# A nanobody on the helical face of a TY-Chap domain

The surface this nanobody covers is mostly helical, with acidic side chains set among exposed aromatic rings and a short loop alongside. It belongs to a TY-Chap C-terminal domain-containing protein from Gordonia.

Target sequence: MEYRNQLESLMTLTAEQVDQACAGERINALVTLCYDEYLELRELAEEERANDADDRYAFYLQEASAWRDTARLLREIQAGGAATERAARSA

Starting nanobody: QVQLQESGGGLVQPGGSLRLSCAASGFSISNQNMSWVRQAPGEGREWVSVIVGRGGNTYYVDSVKGRFTIARDNVKNTLYLLMDSLKSDDTAVYYCAKPRPGRGEEDAEYWGQGTQVTVSS

In silico complex, binder last:
């Protein structure tokens, strides 16, 4: 529940992708998607900066940061699941 | 569920003013890039204005600079487009949108239904 709200607030993943992430499904694929989006937006931001378009630079940086934060949150979900599974095996 | 609903359009004479509103639900607009996009009859969609989430920087297509102002009210979760000195070329359906990330496009993943603005003498 807490992760769902955080993922939704970032406005990056679709509702279906948020459902998958919260179910622990397709995490690696979703992380790859996030990094792909991040890199493309960073490239677009650098092009705008090279053209002295600071307002468009800020726009692309905002979107890139949201994808980076999304990837970070997905890795937290993945790490939390691994830790829970590890603890269960130890018991 | 994410929803965007525009209002405030209408018929206005050249030189007139309108304020468009976009009520957002299902998410907070306070830290999001938000935009206004318009579509004139028989034409493609044209981005009009963007407000950047962090910092609140704004930008506009050249044809509306100095005449239009994008603003948001985080308490009401509402985006505005204040339109002054309207011209017949501003006639279009205006959409509130959450911009599609990536690719440099102003296409939105979330769109409102649109509100008609008609500028005629």
């Amino acid at each position: 529940m807490e992760y769902r709200n955080q993922l939704e607030s970032l406005m990056t993943l679709t509702a279906e992708q948020v459902d998958q992430a919260c179910a622990g499904e397709r995490i690696n694929a979703l992380v790859t998607l996030c990094y792909d989006e991040y890199l493309e937006l960073r490239e677009l931001a650098e092009e705008e900066r090279a053209n002295d378009a600071d307002d468009r630079y800020a726009f692309y940086l905002q979107e890139a940061s949201a994808w980076r934060d999304t990837a970070r949150l997905l890795r937290e979900i993945q790490a939390g699941g691994a830790a829970t599974e590890r603890a269960a095996r130890s018991a | 569920q994410v929803q965007l609903q525009e209002s405030g359009g209408g018929l206005v004479q050249p030189g007139g003013s309108l304020r468009l509103s976009c009520a957002a639900s299902g998410f907070s607009i306070s830290n999001q890039n938000m935009s206004w996009v318009r579509q004139a009859p028989g034409e493609g969609r044209e981005w009009v204005s963007v407000i950047v989430g962090r910092g609140g920087n704004t930008y506009y297509v050249d044809s509306v600079k100095g005449r239009f102002t994008i603003a948001r009210d985080n308490v009401k979760n509402t985006l505005y487009l204040l339109m002054d000195s309207l011209k017949s070329d501003d006639t279009a359906v205006y959409y509130c949108a959450k911009p599609r990330p990536g690719r440099g496009e102003e296409d939105a993943e979330y769109w409102g239904q649109g509100t008609q603005v008609t500028v005629s003498s």

Every structure and outcome here comes from a computer prediction, and none is measured. Each round makes one replacement in the best design so far, called the reference. Replacements are always in the binder, whose recognition loops are CDR1, CDR2 and CDR3. Numbering runs sequentially along each chain and follows no antibody scheme.

## CDR1 and the central helix

Problem: Binder Asn33 rests against target Phe59, Gln62 and Glu63, hydrogen bonding to Glu63 and the backbone of Phe59. Does Asn33Ser make the nanobody bind better?

Solution: No, it is predicted to bind worse, so Asn33 stays. The variant has no reliable placement on the target, leaving its contacts unknown. Serine is polar but may be too short to make both hydrogen bonds.

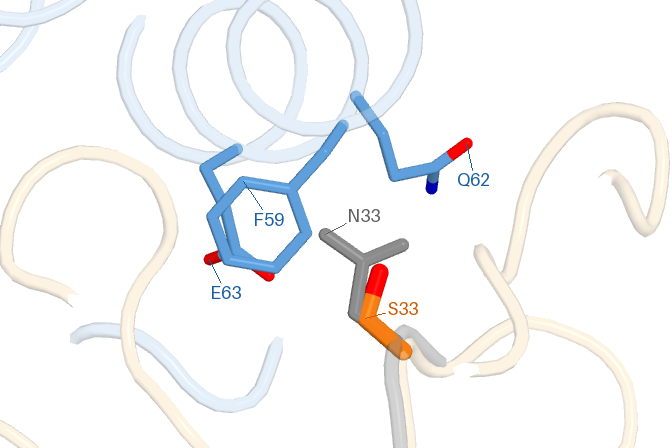
Asn33Ser laid onto the reference pose, with the old side chain gray, the new one orange, and target Phe59, Gln62 and Glu63 blue. The close-ups each come from a single predicted structure, whose polar contacts are dashed; only those that persist from model to model count as bonds in the text.

Problem: In which direction does Asn33Ile, replacing the same hydrogen-bonding asparagine, push binding?

Solution: Downward, in the prediction, and again the pose is uncertain. Isoleucine is close to asparagine in size, but its side chain cannot hydrogen bond. Together, these rounds suggest that both reach and polarity matter here.

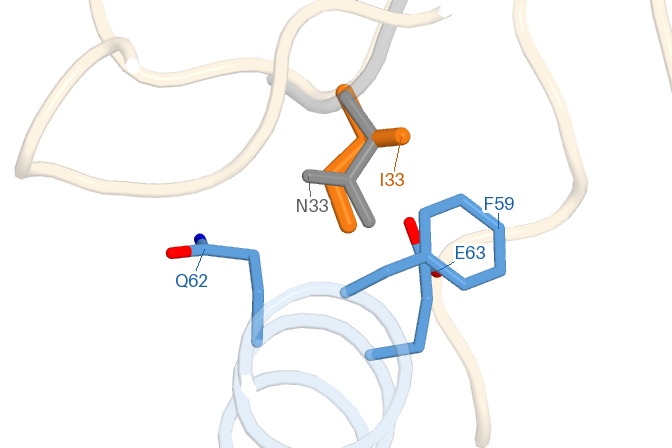
Asn33Ile laid onto the reference pose beside target Phe59, Gln62 and Glu63.

## Around the rim

Problem: Binder Arg103, in CDR3, lies against target Glu40 and forms a salt bridge with it. Does Arg103Ile compromise binding?

Solution: Yes, predicted binding suffers, and arginine stays. No dependable pose emerges, but an uncharged side chain cannot form a salt bridge, which is the likely cost.

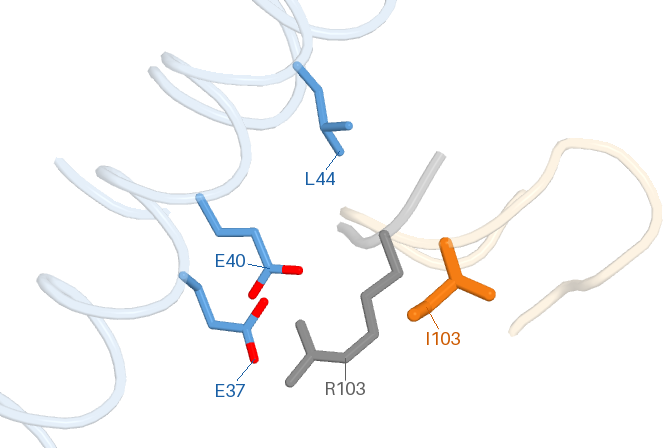
Arg103Ile with target Glu37, Glu40 and Leu44.

Problem: Binder Phe27, in CDR1, leans on target Met11. Should we worry about Phe27Met?

Solution: Yes, binding is predicted to worsen, so the reference stands. The new contacts cannot be read with confidence. A flexible methionine may support the loop less well than a rigid ring.

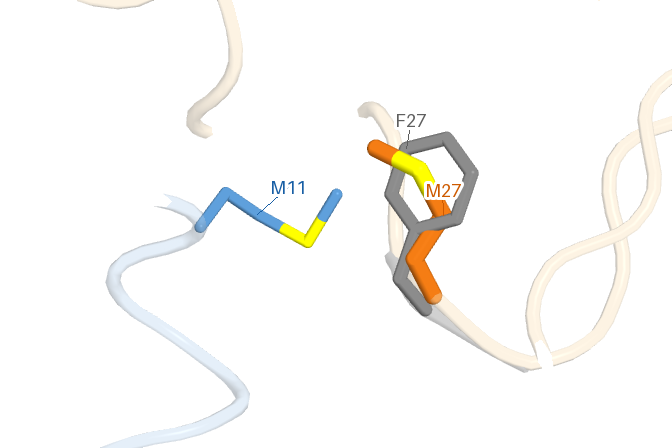
Phe27Met laid onto the reference pose beside target Met11.

Problem: Binder Pro101, in CDR3, sits against target Trp67. Would Pro101Trp give a stronger or weaker binder?

Solution: Weaker, by prediction, with no settled pose. Proline restricts the backbone and fits compactly against aromatic rings, and tryptophan may sacrifice both advantages.

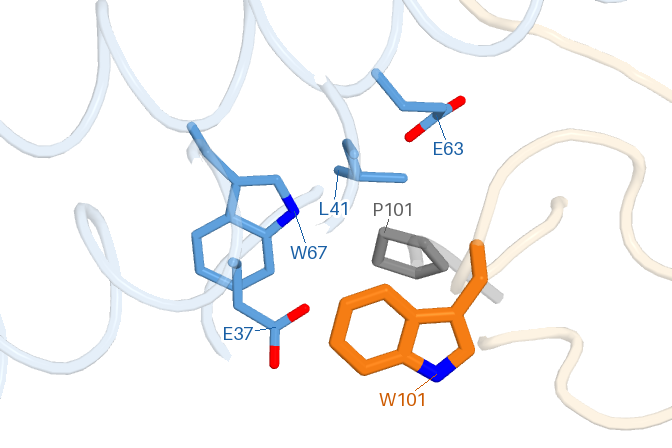
Pro101Trp laid onto the reference pose among target Glu37, Leu41, Glu63 and Trp67.

Problem: Binder Arg54, in CDR2, touches target Gln62 and hydrogen bonds to it through the binder backbone. Does Arg54Asn retain less affinity than the reference?

Solution: Yes, it is expected to retain less, so arginine stays. The variant's placement is unclear. Asparagine could make the same backbone bond, which suggests that arginine's length or charge matters.

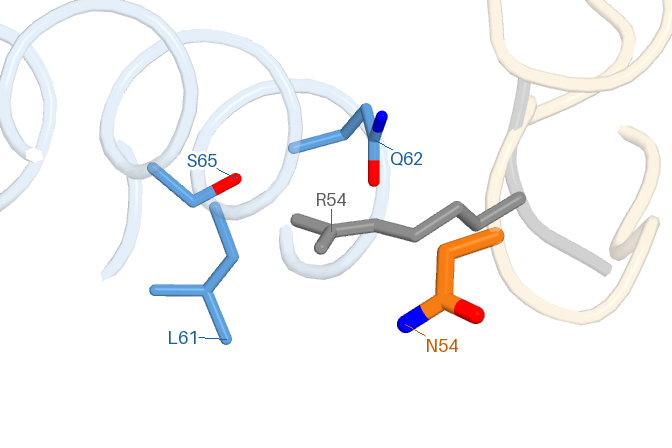
Arg54Asn with target Leu61, Gln62 and Ser65.

Problem: Back at the proline beside target Trp67, does Pro101Tyr improve binding?

Solution: No, modelled binding is worse, again without a trustworthy pose. Two aromatic replacements now point toward a preference for a compact, rigid residue. The starting design remains the reference.

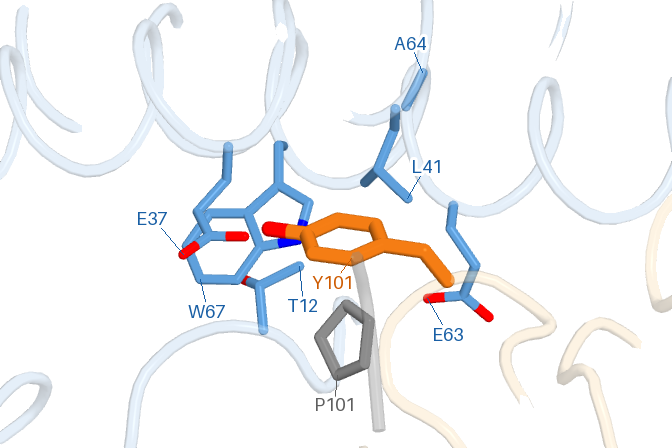
Pro101Tyr laid onto the reference pose near target Thr12, Glu63 and Trp67.

## Around target Phe59 and Tyr60

Problem: Binder Gly104, in CDR3, only grazes target Tyr60. Which way does Gly104Leu move binding?

Solution: Sharply upward, in the prediction, and this variant becomes the reference. Leu104 nestles against target Arg56, Phe59 and Tyr60, probably burying a nonpolar patch that glycine leaves uncovered.

The pose also shifts. Binder Asn57 and Tyr59 gain hydrogen bonds to target Gln62, and the backbone of binder Tyr60 gains one to target Asp55. Binder Phe27 and Gln32 lose their packing against target Met11, and Gln32 loses its bond to the backbone of target Ser9. The benefit may partly reflect this reseating.

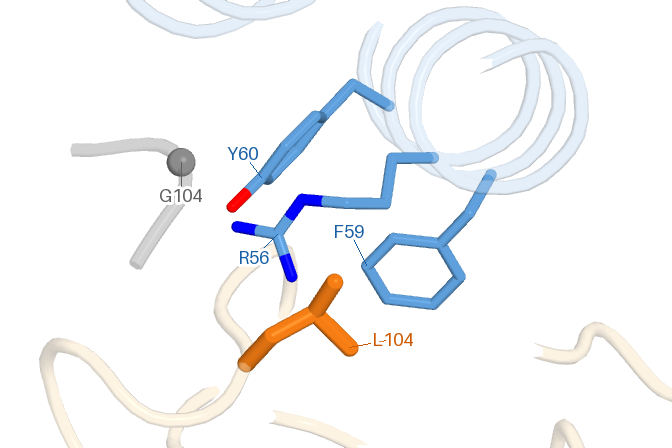
Gly104Leu with target Arg56, Phe59 and Tyr60, the old binder laid onto the new pose.

Problem: With Leu104 against target Arg56, Phe59 and Tyr60, does Leu104Phe compromise binding?

Solution: Yes, predicted binding falls steeply, so leucine stays. Phenylalanine touches the same three residues, but binder Glu106 loses its hydrogen bond to target Tyr60. The flat ring may fit in a way that disturbs the loop.

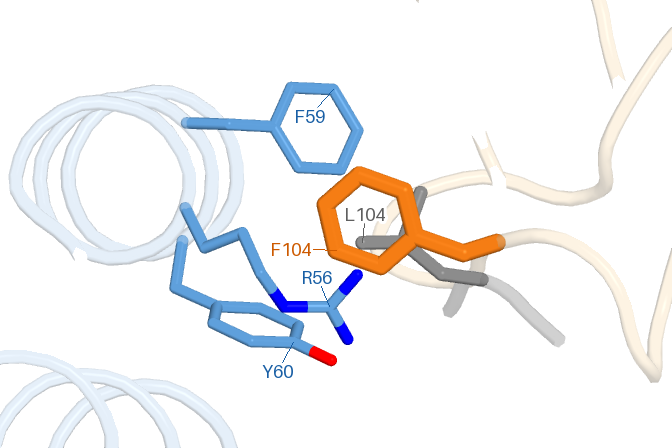
Leu104Phe with target Arg56, Phe59 and Tyr60.

Problem: Binder Val52, in CDR2, now contacts target Phe59 and Gln62. Is Val52Phe cause for concern?

Solution: Yes, binding is predicted to worsen greatly, and valine stays. No reliable pose is available to inspect, but the space probably cannot hold so large a side chain.

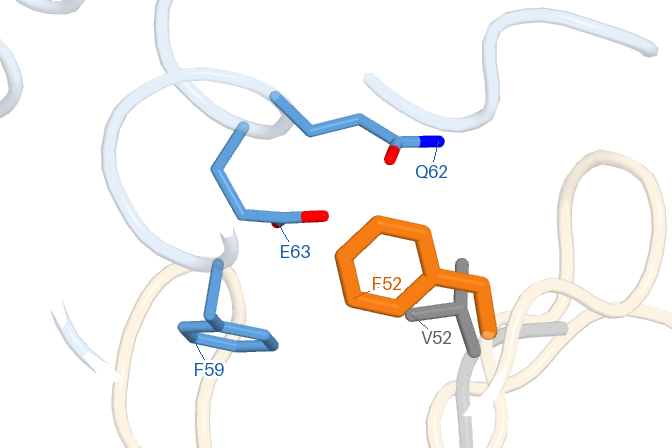
Val52Phe with target Phe59, Gln62 and Glu63.

## Along CDR2 and CDR1

Problem: Binder Gly55, in CDR2, has no consistent contact with the target. Would Gly55Asp make a stronger or weaker binder?

Solution: Stronger, by prediction, and it becomes the reference. The aspartate has no consistent target contact either. Its neighbour Arg54, however, gains a salt bridge to target Glu63 and hydrogen bonds to target Gln62 and the backbone of target Leu10. Binder Asn57 and Tyr59 give up their bonds to that glutamine. Replacing flexible glycine may favor a loop shape that aims the arginine better.

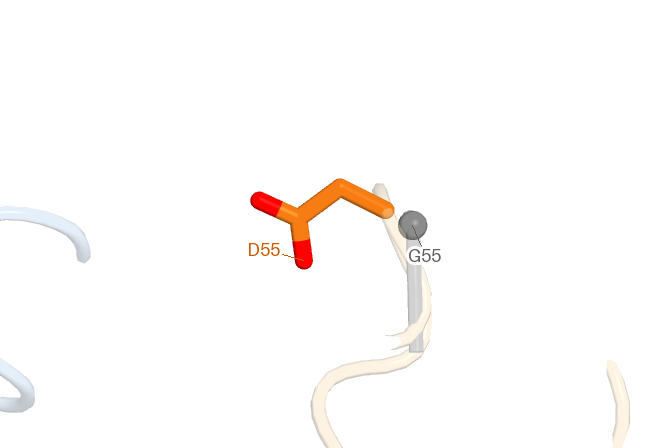
Gly55Asp, with no target residue close enough to draw.

Problem: Binder Gln32, in CDR1, now just brushes target Met11. Does Gln32Asn retain less affinity than the reference?

Solution: No, it is predicted to hold more, and the replacement is carried forward. Asn32 touches Met11 just as lightly, so the contacts do not explain the gain.

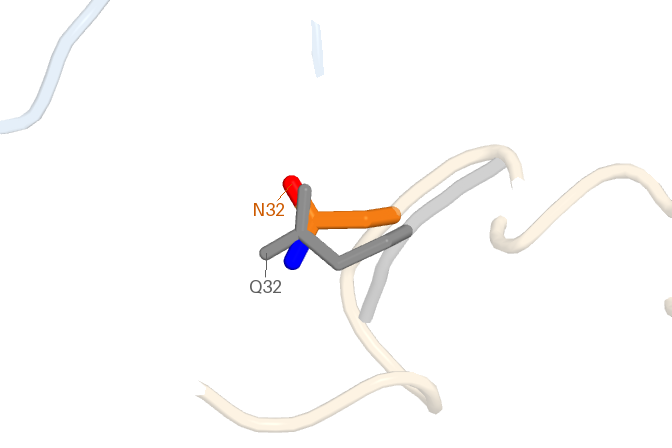
Gln32Asn, with no target residue near enough to show.

Problem: Binder Tyr59, in CDR2, lies across target Asp55, Ala58 and Phe59. Does Tyr59Lys improve binding?

Solution: No, computed binding is far worse, and tyrosine stays. Lysine reaches the same residues without forming a salt bridge to the aspartate. Binder Asn33 gains contact with target Phe59, but binder Arg54 loses its bond to target Gln62, and binder Pro101 leaves target Thr12. The broad ring may help seat the whole nanobody.

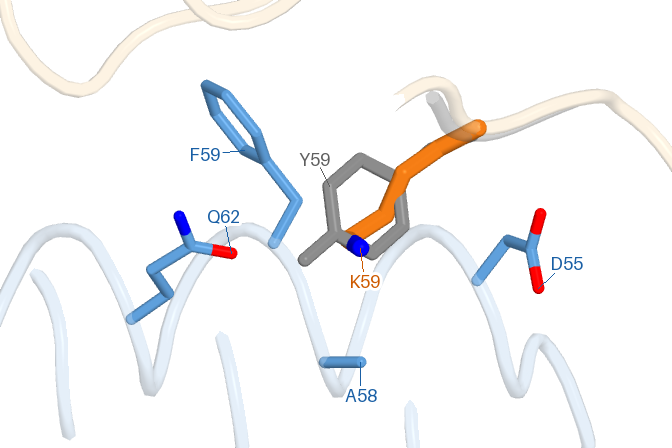
Tyr59Lys with target Asp55, Ala58, Phe59 and Gln62.

## The aromatic patch and its flanks

Problem: In the updated reference, Leu104 still meets target Arg56, Phe59 and Tyr60. In which direction does Leu104Phe push binding here?

Solution: Downward, by prediction, so leucine stays. This time the ring contacts target Leu44 and Tyr60, leaving Arg56 and Phe59. Binder Glu105 loses its salt bridge to target Arg56, and binder Glu106 its bond to target Tyr60, again suggesting a disturbed loop.

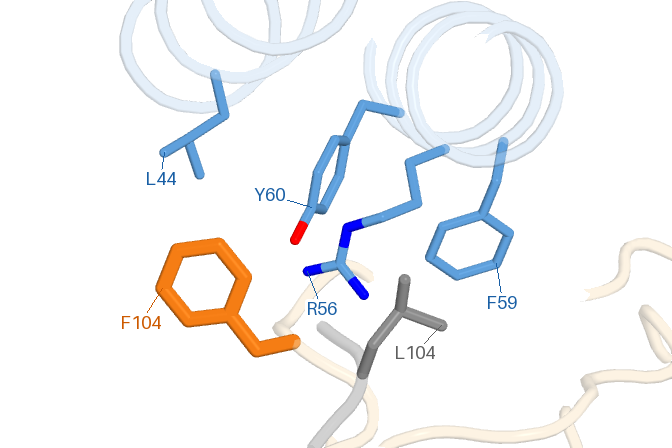
Leu104Phe with target Leu44, Arg56, Phe59 and Tyr60.

Problem: Binder Asn31, in CDR1, makes only glancing contact with target Met11. Does Asn31Ser compromise binding?

Solution: No, predicted binding is about the same, and the reference keeps asparagine. Serine also skims Met11, so this side chain probably contributes little.

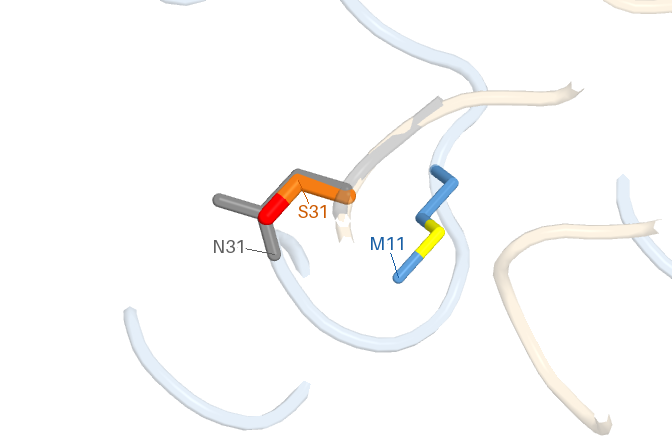
Asn31Ser with target Met11.

Problem: Binder Val50, in CDR2, presses against target Phe59. Should Val50Tyr worry us?

Solution: Yes, binding is expected to be much worse, so valine stays. Tyrosine still touches Phe59, but hydrogen bonds from binder Asn33 to target Glu63 and from binder Glu106 to target Tyr60 disappear. The extra bulk may wedge the surfaces apart.

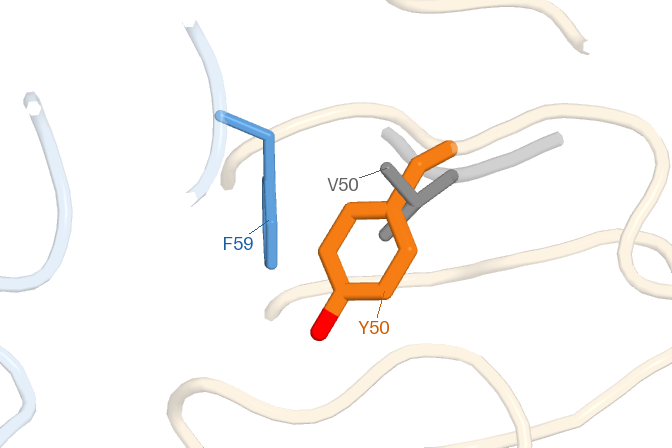
Val50Tyr with target Phe59.

Problem: Would Leu104Trp, replacing the leucine against target Arg56, Phe59 and Tyr60, give a stronger or weaker binder?

Solution: Much weaker, in the prediction, and the reference stands. Tryptophan contacts target Asp55, Arg56 and Phe59, leaving Tyr60. Binder Asn33 and Arg54 gain packing against target Phe59 and Gln62, respectively, and binder Arg100 gains a salt bridge to target Glu37.

Meanwhile, binder Asn33 loses its bond to target Glu63, and binder Trp47 and Val50 part from target Arg56 and Phe59, respectively. The large ring seems to force a rearrangement that costs more than it gains.

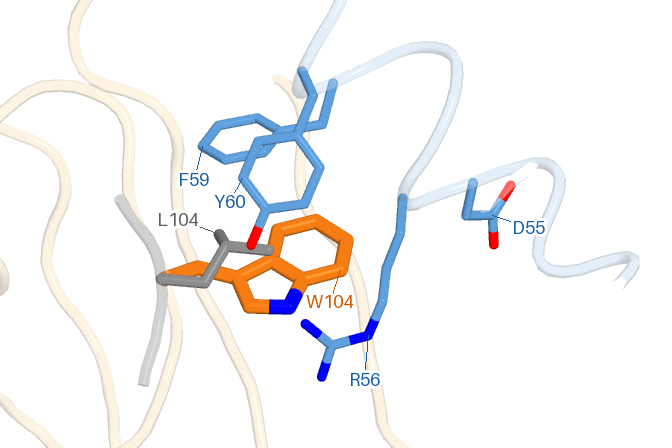
Leu104Trp with target Asp55, Arg56, Phe59 and Tyr60.

Problem: Binder Arg103 now forms salt bridges with both target Glu37 and Glu40. Does Arg103Ile retain less affinity than this reference?

Solution: Yes, it is predicted to retain less, so arginine stays. Isoleucine merely grazes target Phe59, and binder Glu106 loses its bond to target Tyr60. As in the earlier round, the missing positive charge is the likely cause.

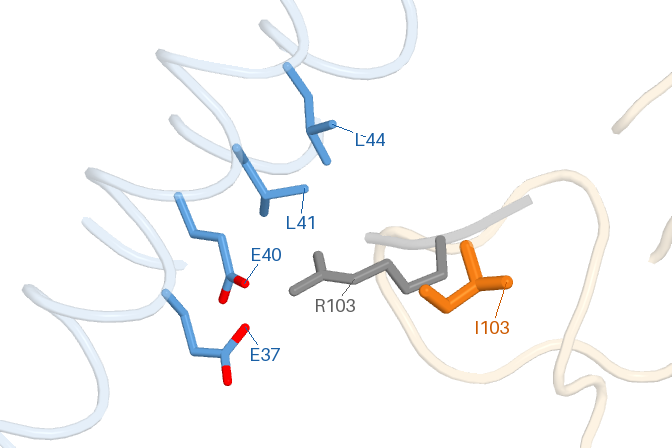
Arg103Ile with target Glu37, Glu40, Leu41 and Leu44.

Problem: Leu104Ile swaps the leucine on target Arg56, Phe59 and Tyr60 for its isomer. Does the nanobody bind better?

Solution: No, it is predicted to bind worse, and leucine stays. Isoleucine keeps all three contacts, but the bond from binder Glu106 to target Tyr60 is lost. Branching nearer the backbone may alter the loop's fit, suggesting that shape matters as well as size.

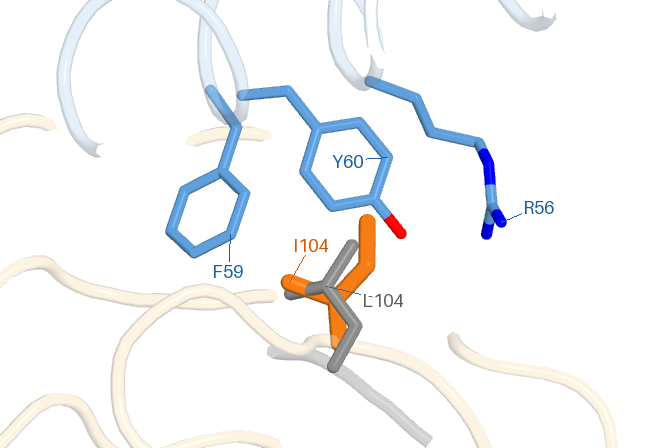
Leu104Ile with target Arg56, Phe59 and Tyr60.

## The whole interface

The best design carries Gly104Leu, Gly55Asp and Gln32Asn. It is predicted to bind far better than the start, and its interface is modelled with confidence.

Final nanobody: QVQLQESGGGLVQPGGSLRLSCAASGFSISNNNMSWVRQAPGEGREWVSVIVGRDGNTYYVDSVKGRFTIARDNVKNTLYLLMDSLKSDDTAVYYCAKPRPGRLEEDAEYWGQGTQVTVSS

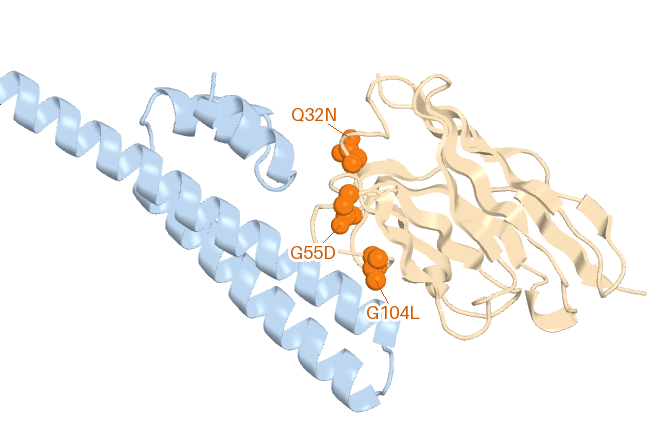
The final complex, with the target pale blue, the binder pale orange and the side chains that differ from the start as orange spheres.

The predictions favor a closely fitted nonpolar core around target Phe59. That means small valines at binder positions 50 and 52, a tyrosine ring at 59, and leucine at 104, which also reaches target Arg56 and Tyr60. Nearby, compact binder Pro101 suits target Trp67.

Around that core, they favor matched polar partners. Binder Asn33 and Arg54 engage target Glu63, binder Arg103 pairs with target Glu37 and Glu40, and binder Glu105 and Glu106 meet target Arg56 and Tyr60. Several variants predicted to bind worse lose the Glu106 bond, though no round tests it directly. Aspartate at binder position 55 and asparagine at 32 are also preferred, despite little or no target contact.

The predictions argue against large rings at binder positions 50, 52, 101 and 104, lysine at 59, serine or isoleucine at 33, and removing the positive charge at 54 or 103. They favor side chains that fill the available space while leaving the surrounding hydrogen bonds and salt bridges in place.